# A minibinder on the strand edges of desulfoferrodoxin

The target was desulfoferrodoxin from Bacillota, an iron protein that reduces superoxide. Its site comprised an exposed strand, an adjoining loop rich in nonpolar residues and a neighbouring sheet face.

Target sequence: MKLLKCPICGNVVEMVEDHGVPLMCCGKKMEEIKAGAVDAATEKHVPVLKVDGDCLTAVVGDVMHPMTPEHLISNIWIEFADSSIKKVTLTSDDEPVAKFNIAGKSGKATVYEYCNLHGLWKTEIEL

Starting binder: QSNLFISLDPPNMTPEDPKKKRGKYRAINLTTGRKEEVLVEFTYDPKEKAISMTIVSTRPLDKN

Modelled complex:
Amino acid sequence: MKLLKCPICGNVVEMVEDHGVPLMCCGKKMEEIKAGAVDAATEKHVPVLKVDGDCLTAVVGDVMHPMTPEHLISNIWIEFADSSIKKVTLTSDDEPVAKFNIAGKSGKATVYEYCNLHGLWKTEIEL
Amino acid sequence: QSNLFISLDPPNMTPEDPKKKRGKYRAINLTTGRKEEVLVEFTYDPKEKAISMTIVSTRPLDKN
Repeated sequence: MKLLKCPICGNVVEMVEDHGVPLMCCGKKMEEIKAGAVDAATEKHVPVLKVDGDCLTAVVGDVMHPMTPEHLISNIWIEFADSSIKKVTLTSDDEPVAKFNIAGKSGKATVYEYCNLHGLWKTEIEL
Repeated sequence: QSNLFISLDPPNMTPEDPKKKRGKYRAINLTTGRKEEVLVEFTYDPKEKAISMTIVSTRPLDKN
């Protein structure tokens, strides 16, 4: 899973497929967003995970994150050990919650979330 | 157009095929919190050996 950001206009790109050629926006090469790079409240941003049978529920975070047009969680992903990814896309009308079917999945999984003000965050779990 | 979160699969572009290309992609507008469809134009920059993207237009995907 790879996110890029334009340092000029703030556009963020999720690279659904990466062909290895750099991407430019506003005359500059876009910069990769790394999880946890922004110094912000971890208790509001690190995804909190609960597994119940074949359902993994991710809530952002231990203190529930705001969901307003100006401050929201736009996406939550889970990346499995087999490199497959599931995604939930959220709007400001949603709660910062995603439910994933994990039937047949095992090993290390990583849950990511993107906050429009505070960047990319992650939590790892062994399934 | 600015402050968009775009799910992108850029075209495979090379110096041998420098023609601009366009695609439609799903996005979240990070200012409004709403879903949009964006028309993106790609050109190949031979000096930078990179694909340059420009947002041509956007439209809402729902009325909520």

All structures were computed, and every effect on binding is a prediction drawn from them, not a measurement. Each step made swaps in the incumbent, the best binder so far.

## The first strand and its surroundings

The first step combined Leu8Thr and Leu30Tyr. Binder Leu8 had lain against target Val13, its backbone paired with Glu14 and Val16, while binder Leu30 met target Asn116. With these swaps, predicted affinity fell steeply. No reliable binding arrangement emerged; shortening one leucine or enlarging the other may have spoiled the fit.

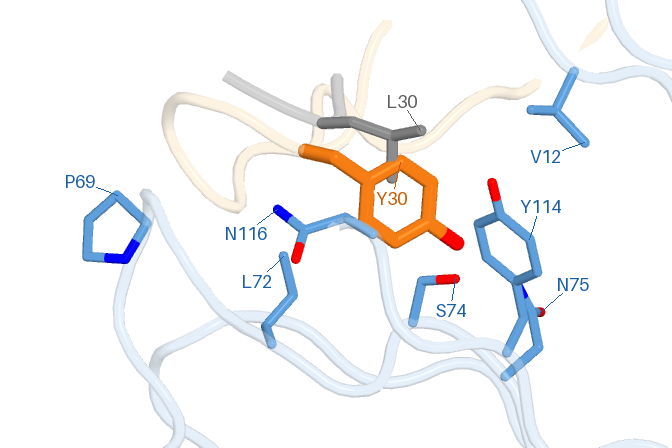
Leu30Tyr, overlaid on the earlier pose near target Tyr114 and Asn116, with the old side chain gray, the new orange and target residues blue. Each close-up shows one of several predicted models, with close polar atoms joined by dashes; the discussion ignores those that don't recur across predictions.

Next came Phe5Leu, Thr14Ser, Lys24Thr and Thr32Lys. Binder Phe5 had covered target Leu3, Val12, Glu14, Asn75, Trp77 and Tyr114; the others made little or no contact. Once the binder acquired these swaps, the modelled complex was more stable, and it became the incumbent. Leu5 kept only target Val12 and Tyr114, but binder Ile28, Leu30 and Lys35 gained contact with target Ser74, Tyr114 and Thr89, respectively. The smaller side chain perhaps let these neighbours settle closer, though no swap was isolated.

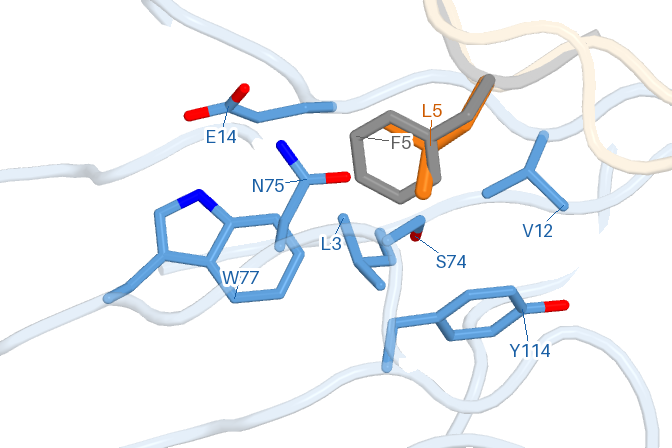
Phe5Leu beside target Val12, Asn75, Trp77 and Tyr114.

Ile6Tyr, Leu8Arg, Asp45Met and Ile55Ser followed. Binder Ile6 and Leu8 had paired with the target strand; Asp45 and Ile55 grazed target Met24 and Asn11. The predicted affinity trailed the incumbent's by far. The binder found no dependable placement, possibly because arginine brought charge against target Val13.

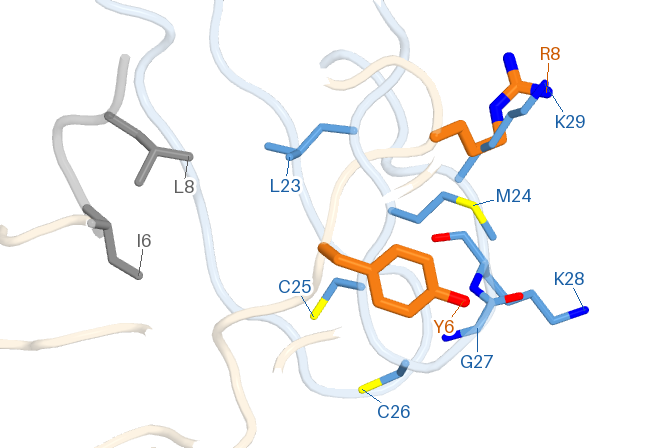
Leu8Arg and Ile6Tyr, overlaid on the earlier pose, with target Leu23 through Lys29.

Pro10Ile and Ser52Phe replaced binder residues resting on target Met15 and brushing Met24, respectively. Binding would probably be compromised by this pair. Ile10 added contacts with target Leu23 and His19, and Phe52 leaned on Met24, but binder Glu48 lost target Met24, Met53 lost Leu23 and Asp9 lost His19. The new contacts apparently came at the expense of established ones.

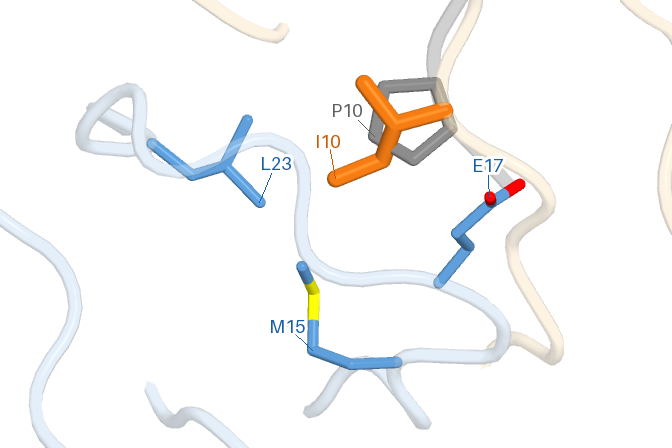
Pro10Ile near target Met15, Glu17 and Leu23.

Leu5Gln altered the binder's contact with target Val12 and Tyr114, while Lys63Tyr changed a residue with no lasting partner. The binder bearing both greatly underperformed the incumbent in prediction. Its position became uncertain, plausibly because a polar amide suited that nonpolar patch poorly.

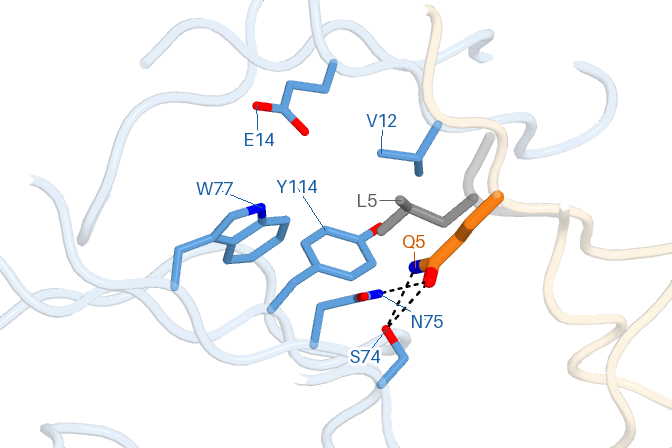
Leu5Gln among target Val12, Asn75 and Tyr114.

## The methionine loop and the adjoining strand

Ile51Val and Met53Lys changed binder residues whose backbones had paired with the target's Pro22–Met24 stretch. Ile51 had covered target Val21 and Leu23, and Met53 covered Val13 and Leu23. Here computed affinity dropped sharply. No convincing complex formed; lysine probably placed charge among hydrocarbon groups, while valine offered less surface.

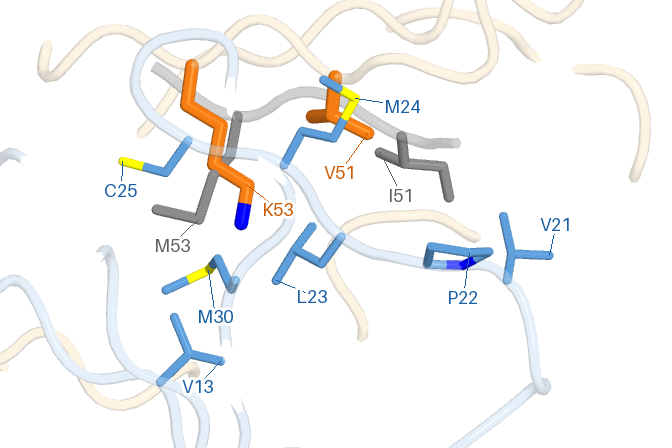
Ile51Val and Met53Lys, overlaid on the earlier pose by target Val13, Val21 and Leu23.

The next step joined Ile6Arg, Asp9His, Lys32Gly and Ser52Trp. Binder Ile6 had paired with target Val12 and Glu14, and Asp9 hydrogen-bonded to His19 near the like-charged Glu17; the other two were peripheral. The resulting complex was predicted to be far less stable. Trp52 reached target Met24 and Gly27, but His9 only skimmed Glu17 and Arg6 had no steady partner. Disrupted strand pairing was a likely cost.

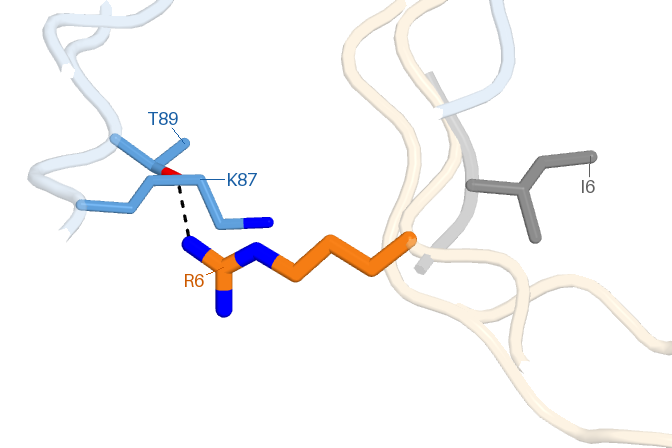
Ile6Arg near target Lys87 and Thr89, with the old binder overlaid on the new pose.

Leu8Asn and Asp45Met replaced the binder's cover for target Val13 and a faint contact with Met24. The expected affinity lagged far behind the incumbent's. Asn8 touched target Met15 instead, without the backbone bonds to Glu14 and Val16, and Met45 found no partner. Asparagine, a poor strand former, may have frayed the pairing.

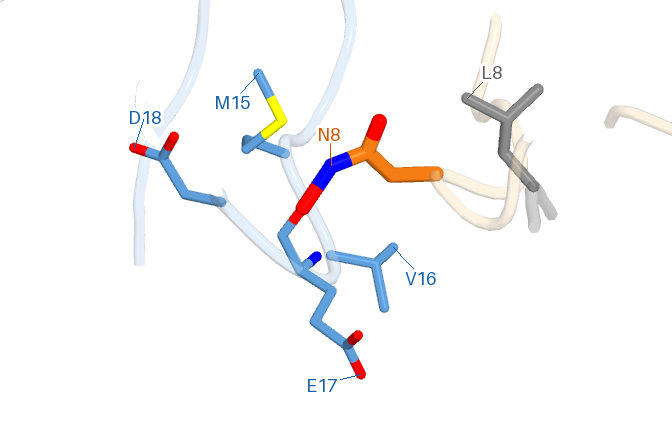
Leu8Asn beside target Met15 and Val16, with the old binder overlaid on the new pose.

Leu8Ala and Pro10Ala trimmed the binder side chains lying on target Val13 and Met15. Binding would likely be weakened by these swaps. Ala8 retained its backbone bonds but no longer reached Val13, and Ala10 scarcely met Met15. Strand pairing seemingly could not make up for lost nonpolar cover.

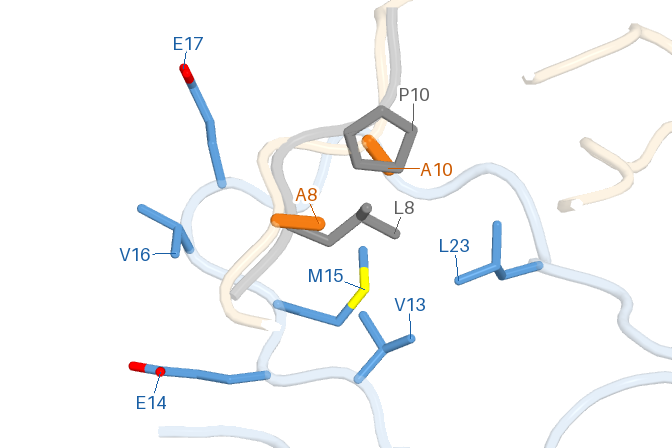
Leu8Ala and Pro10Ala near target Val13 and Met15.

Leu30Trp, Lys49Tyr, Ala50Gly and Ile51Ala came together. Binder Leu30 had touched target Tyr114 and Asn116, and the other three lined Val21 through Met24, Lys49 only lightly. This binder performed far below the incumbent in the models. It lacked a trustworthy pose, perhaps because glycine and alanine left the target loop uncovered.

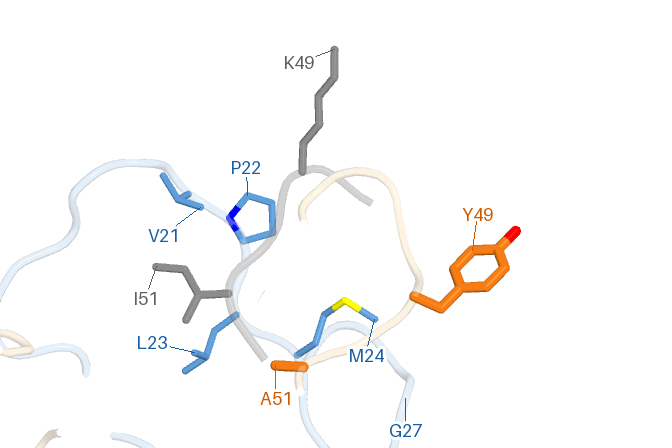
Ile51Ala and Lys49Tyr, overlaid on the earlier pose along target Val21 through Met24.

Pro10Val, Lys35Ala, Ile51Lys and Met53Gln followed. Binder Pro10 had met target Met15, Lys35 met Thr89 and Thr91, and Ile51 and Met53 flanked Leu23. With these swaps, predicted affinity plunged. The docking became unreliable, consistent with polar groups being unwelcome around Leu23, although the causes were entangled.

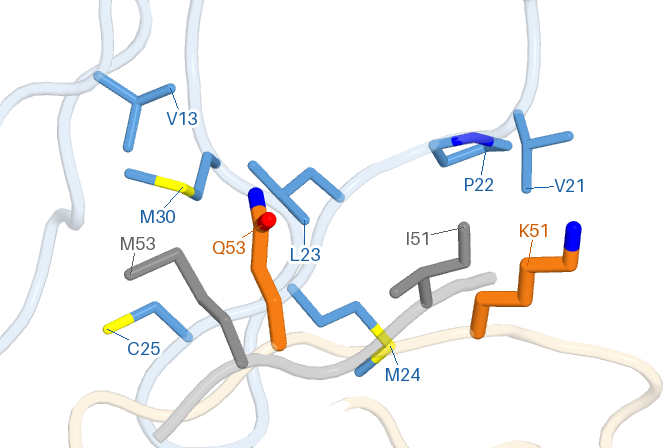
Met53Gln and Ile51Lys, overlaid on the earlier pose around target Val13, Val21 and Leu23.

## The strand ends and the sheet face

Leu4Phe and Asp9Ser changed opposite ends of the binder's first strand. Leu4 had made backbone bonds to target Asn11 and Val12; Asp9 sat near Glu17 and bonded to His19. With both acquired, the complex was predicted to be more stable, and it became the incumbent. Phe4 kept the same bonds, Ser9 hydrogen-bonded to the Glu17 backbone, and binder Asn3 and Leu5 gained target Gly10 and Asn75, respectively. Relief of charge repulsion was a plausible reason, though Phe4 may have contributed.

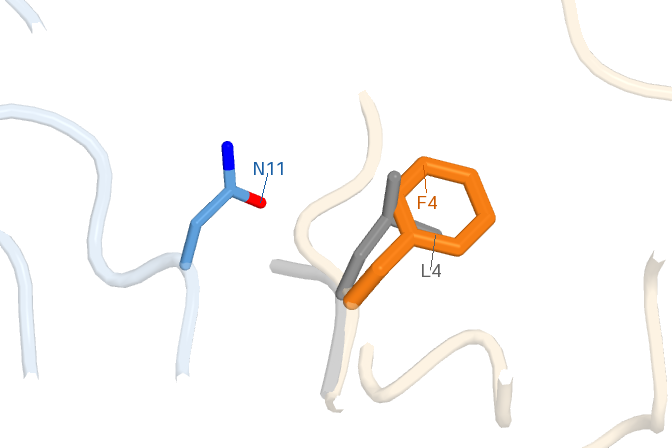
Leu4Phe beside target Asn11.

Lys35Arg and Ser52Ala altered binder residues lying on target Thr89 and Thr91 and skimming Met24, respectively. The computed affinity about equalled that of the incumbent, which was retained. Arg35 hydrogen-bonded to Thr89, and Ala52 stayed marginal. The new bonds may merely have replaced bonds to water.

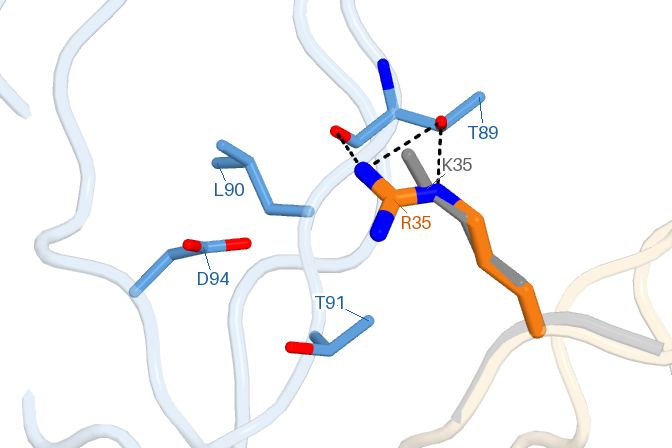
Lys35Arg near target Thr89 and Thr91.

Ser9Glu and Ala50Val replaced the binder's partner for target Glu17 and a small residue against Pro22 and Met24. Binding would probably be severely compromised. No credible pose remained; glutamate may have restored the repulsion, or valine crowded the loop.

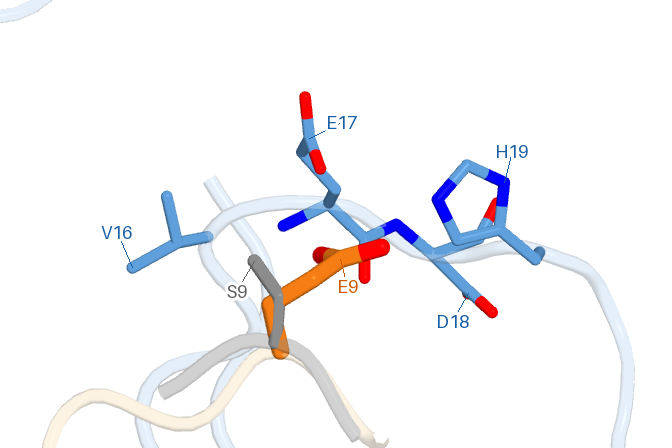
Ser9Glu, overlaid on the earlier pose near target Glu17, Asp18 and His19.

Phe4Leu and Leu5Phe, both reversions, accompanied Asp45Asn and Glu48Ile. Binder Phe4 had bonded through its backbone, Leu5 touched target Val12, Asn75 and Tyr114, and the other two bordered Met24. This binder was predicted to underperform the incumbent. Phe5 regained its broad footprint and Ile48 still met Met24, but binder Asn3 lost target Gly10. As earlier, the wider contacts of Phe5 did not appear to mean a better fit.

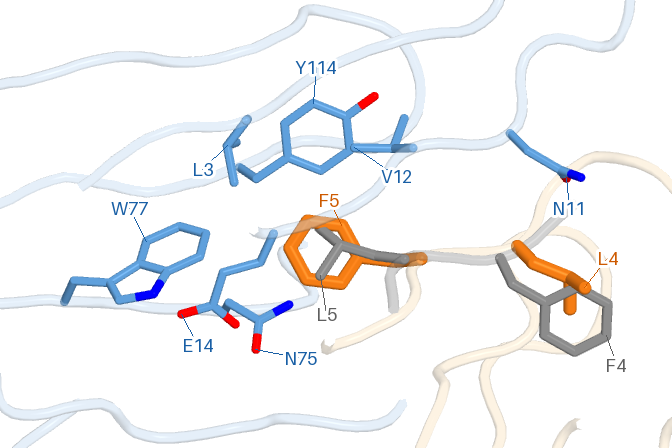
Leu5Phe and Phe4Leu near target Asn11, Val12, Trp77 and Tyr114.

## The nonpolar patches and their rim

Leu8Arg, Leu30Met, Glu48Arg and Ile51Tyr changed binder residues resting, in turn, on target Val13, Tyr114, Met24 and Leu23. Modelled affinity fell heavily. No pose was well supported; charge at position 8 or bulk at 51 could have been responsible.

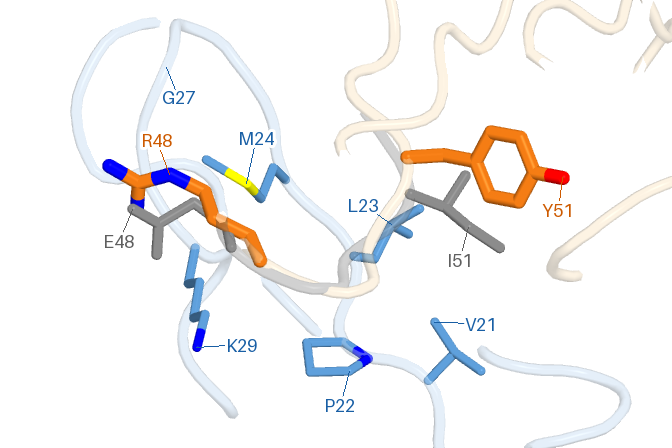
Ile51Tyr and Glu48Arg, overlaid on the earlier pose by target Val21 through Met24.

Asn3Tyr, Ile28Leu, Thr31Ala and Ile51Glu were combined. Binder Asn3 had bonded to target Gly10, Ile28 touched Ser74 and Thr91, Thr31 grazed Pro69 and Glu70, and Ile51 covered Val21 and Leu23. The complex was expected to be much less stable. Its geometry was unresolved, perhaps because burying a carboxylate against the loop was costly.

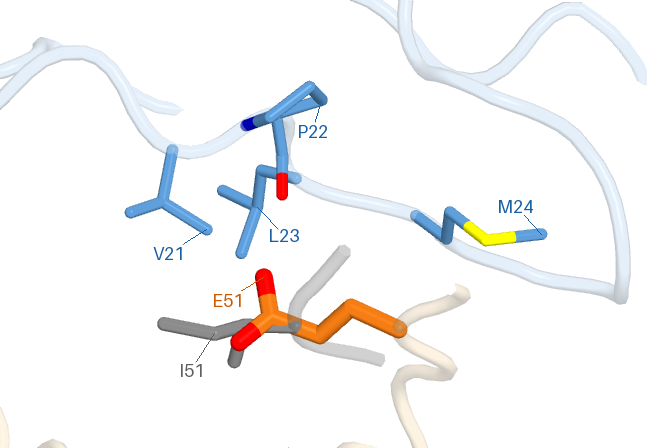
Ile51Glu, overlaid on the earlier pose beside target Val21 and Leu23.

Arg34Thr and Met53Arg replaced the binder's faint contact with target Thr91 and its cover for Val13 and Leu23. The predicted affinity fell far short of the incumbent's. The models offered no firm placement. Arginine, like lysine and glutamine before it, probably suited this oily site poorly.

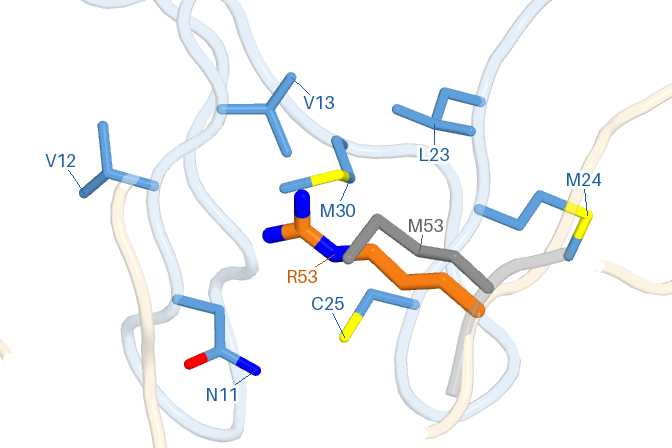
Met53Arg, overlaid on the earlier pose near target Val13, Leu23 and Met30.

Leu5Thr, Ser7Thr, Thr31Asn and Lys32Thr came next. Binder Leu5 had touched target Val12, Asn75 and Tyr114, Ser7 bonded to Glu14 and Lys87, and the others brushed Pro69. Binding would probably be greatly impaired. Thr7 kept its hydrogen bonds, but Thr5 reached only Val12, and binder Leu30 lost target Tyr114. The nonpolar cluster around that tyrosine seemed to have loosened.

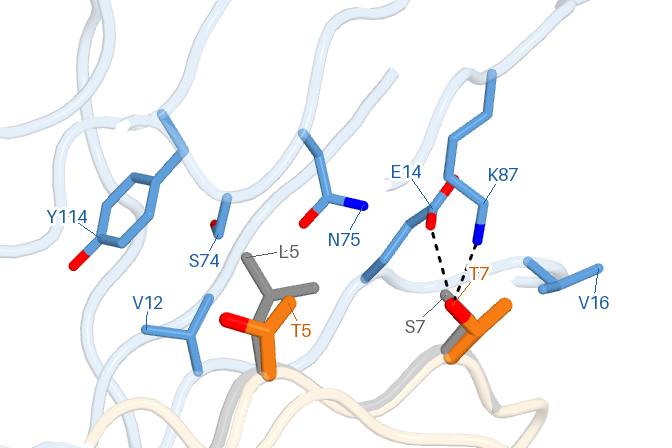
Leu5Thr and Ser7Thr near target Val12, Glu14, Lys87 and Tyr114.

## What the site asked of a binder

The best design carried Leu4Phe, Phe5Leu, Asp9Ser, Thr14Ser, Lys24Thr and Thr32Lys. It was predicted to bind far better than the start, with a confidently modelled interface.

Final binder: QSNFLISLSPPNMSPEDPKKKRGTYRAINLTKGRKEEVLVEFTYDPKEKAISMTIVSTRPLDKN

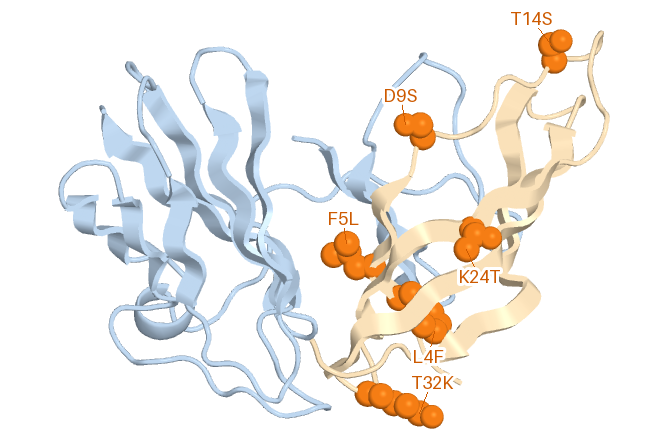
The final complex, with the target pale blue, the binder pale orange and side chains differing from the start as orange spheres.

The predictions favored backbone pairing along two target edges: binder residues 4, 6 and 8 with Val12 through Val16, and 51 and 53 with Pro22 through Met24. Nonpolar side chains of moderate size covered these seams. Binder Leu8, Pro10, Ile51 and Met53 lay over target Val13, Met15, Val21 and Leu23, while binder Leu5 and Leu30 met target Tyr114.

At the margins, the favored design placed small, neutral Ser9 beside target Glu17, Ser7 against Glu14 and Lys87, and Ala50 against Pro22 and Met24. Binder position 35 accepted lysine or arginine.

The predictions argued against polar or charged residues at binder positions 5, 8, 51 and 53, against shrinking or enlarging Ile51, and against an acid at position 9. Because swaps always came in groups, these preferences remained inferences about each position.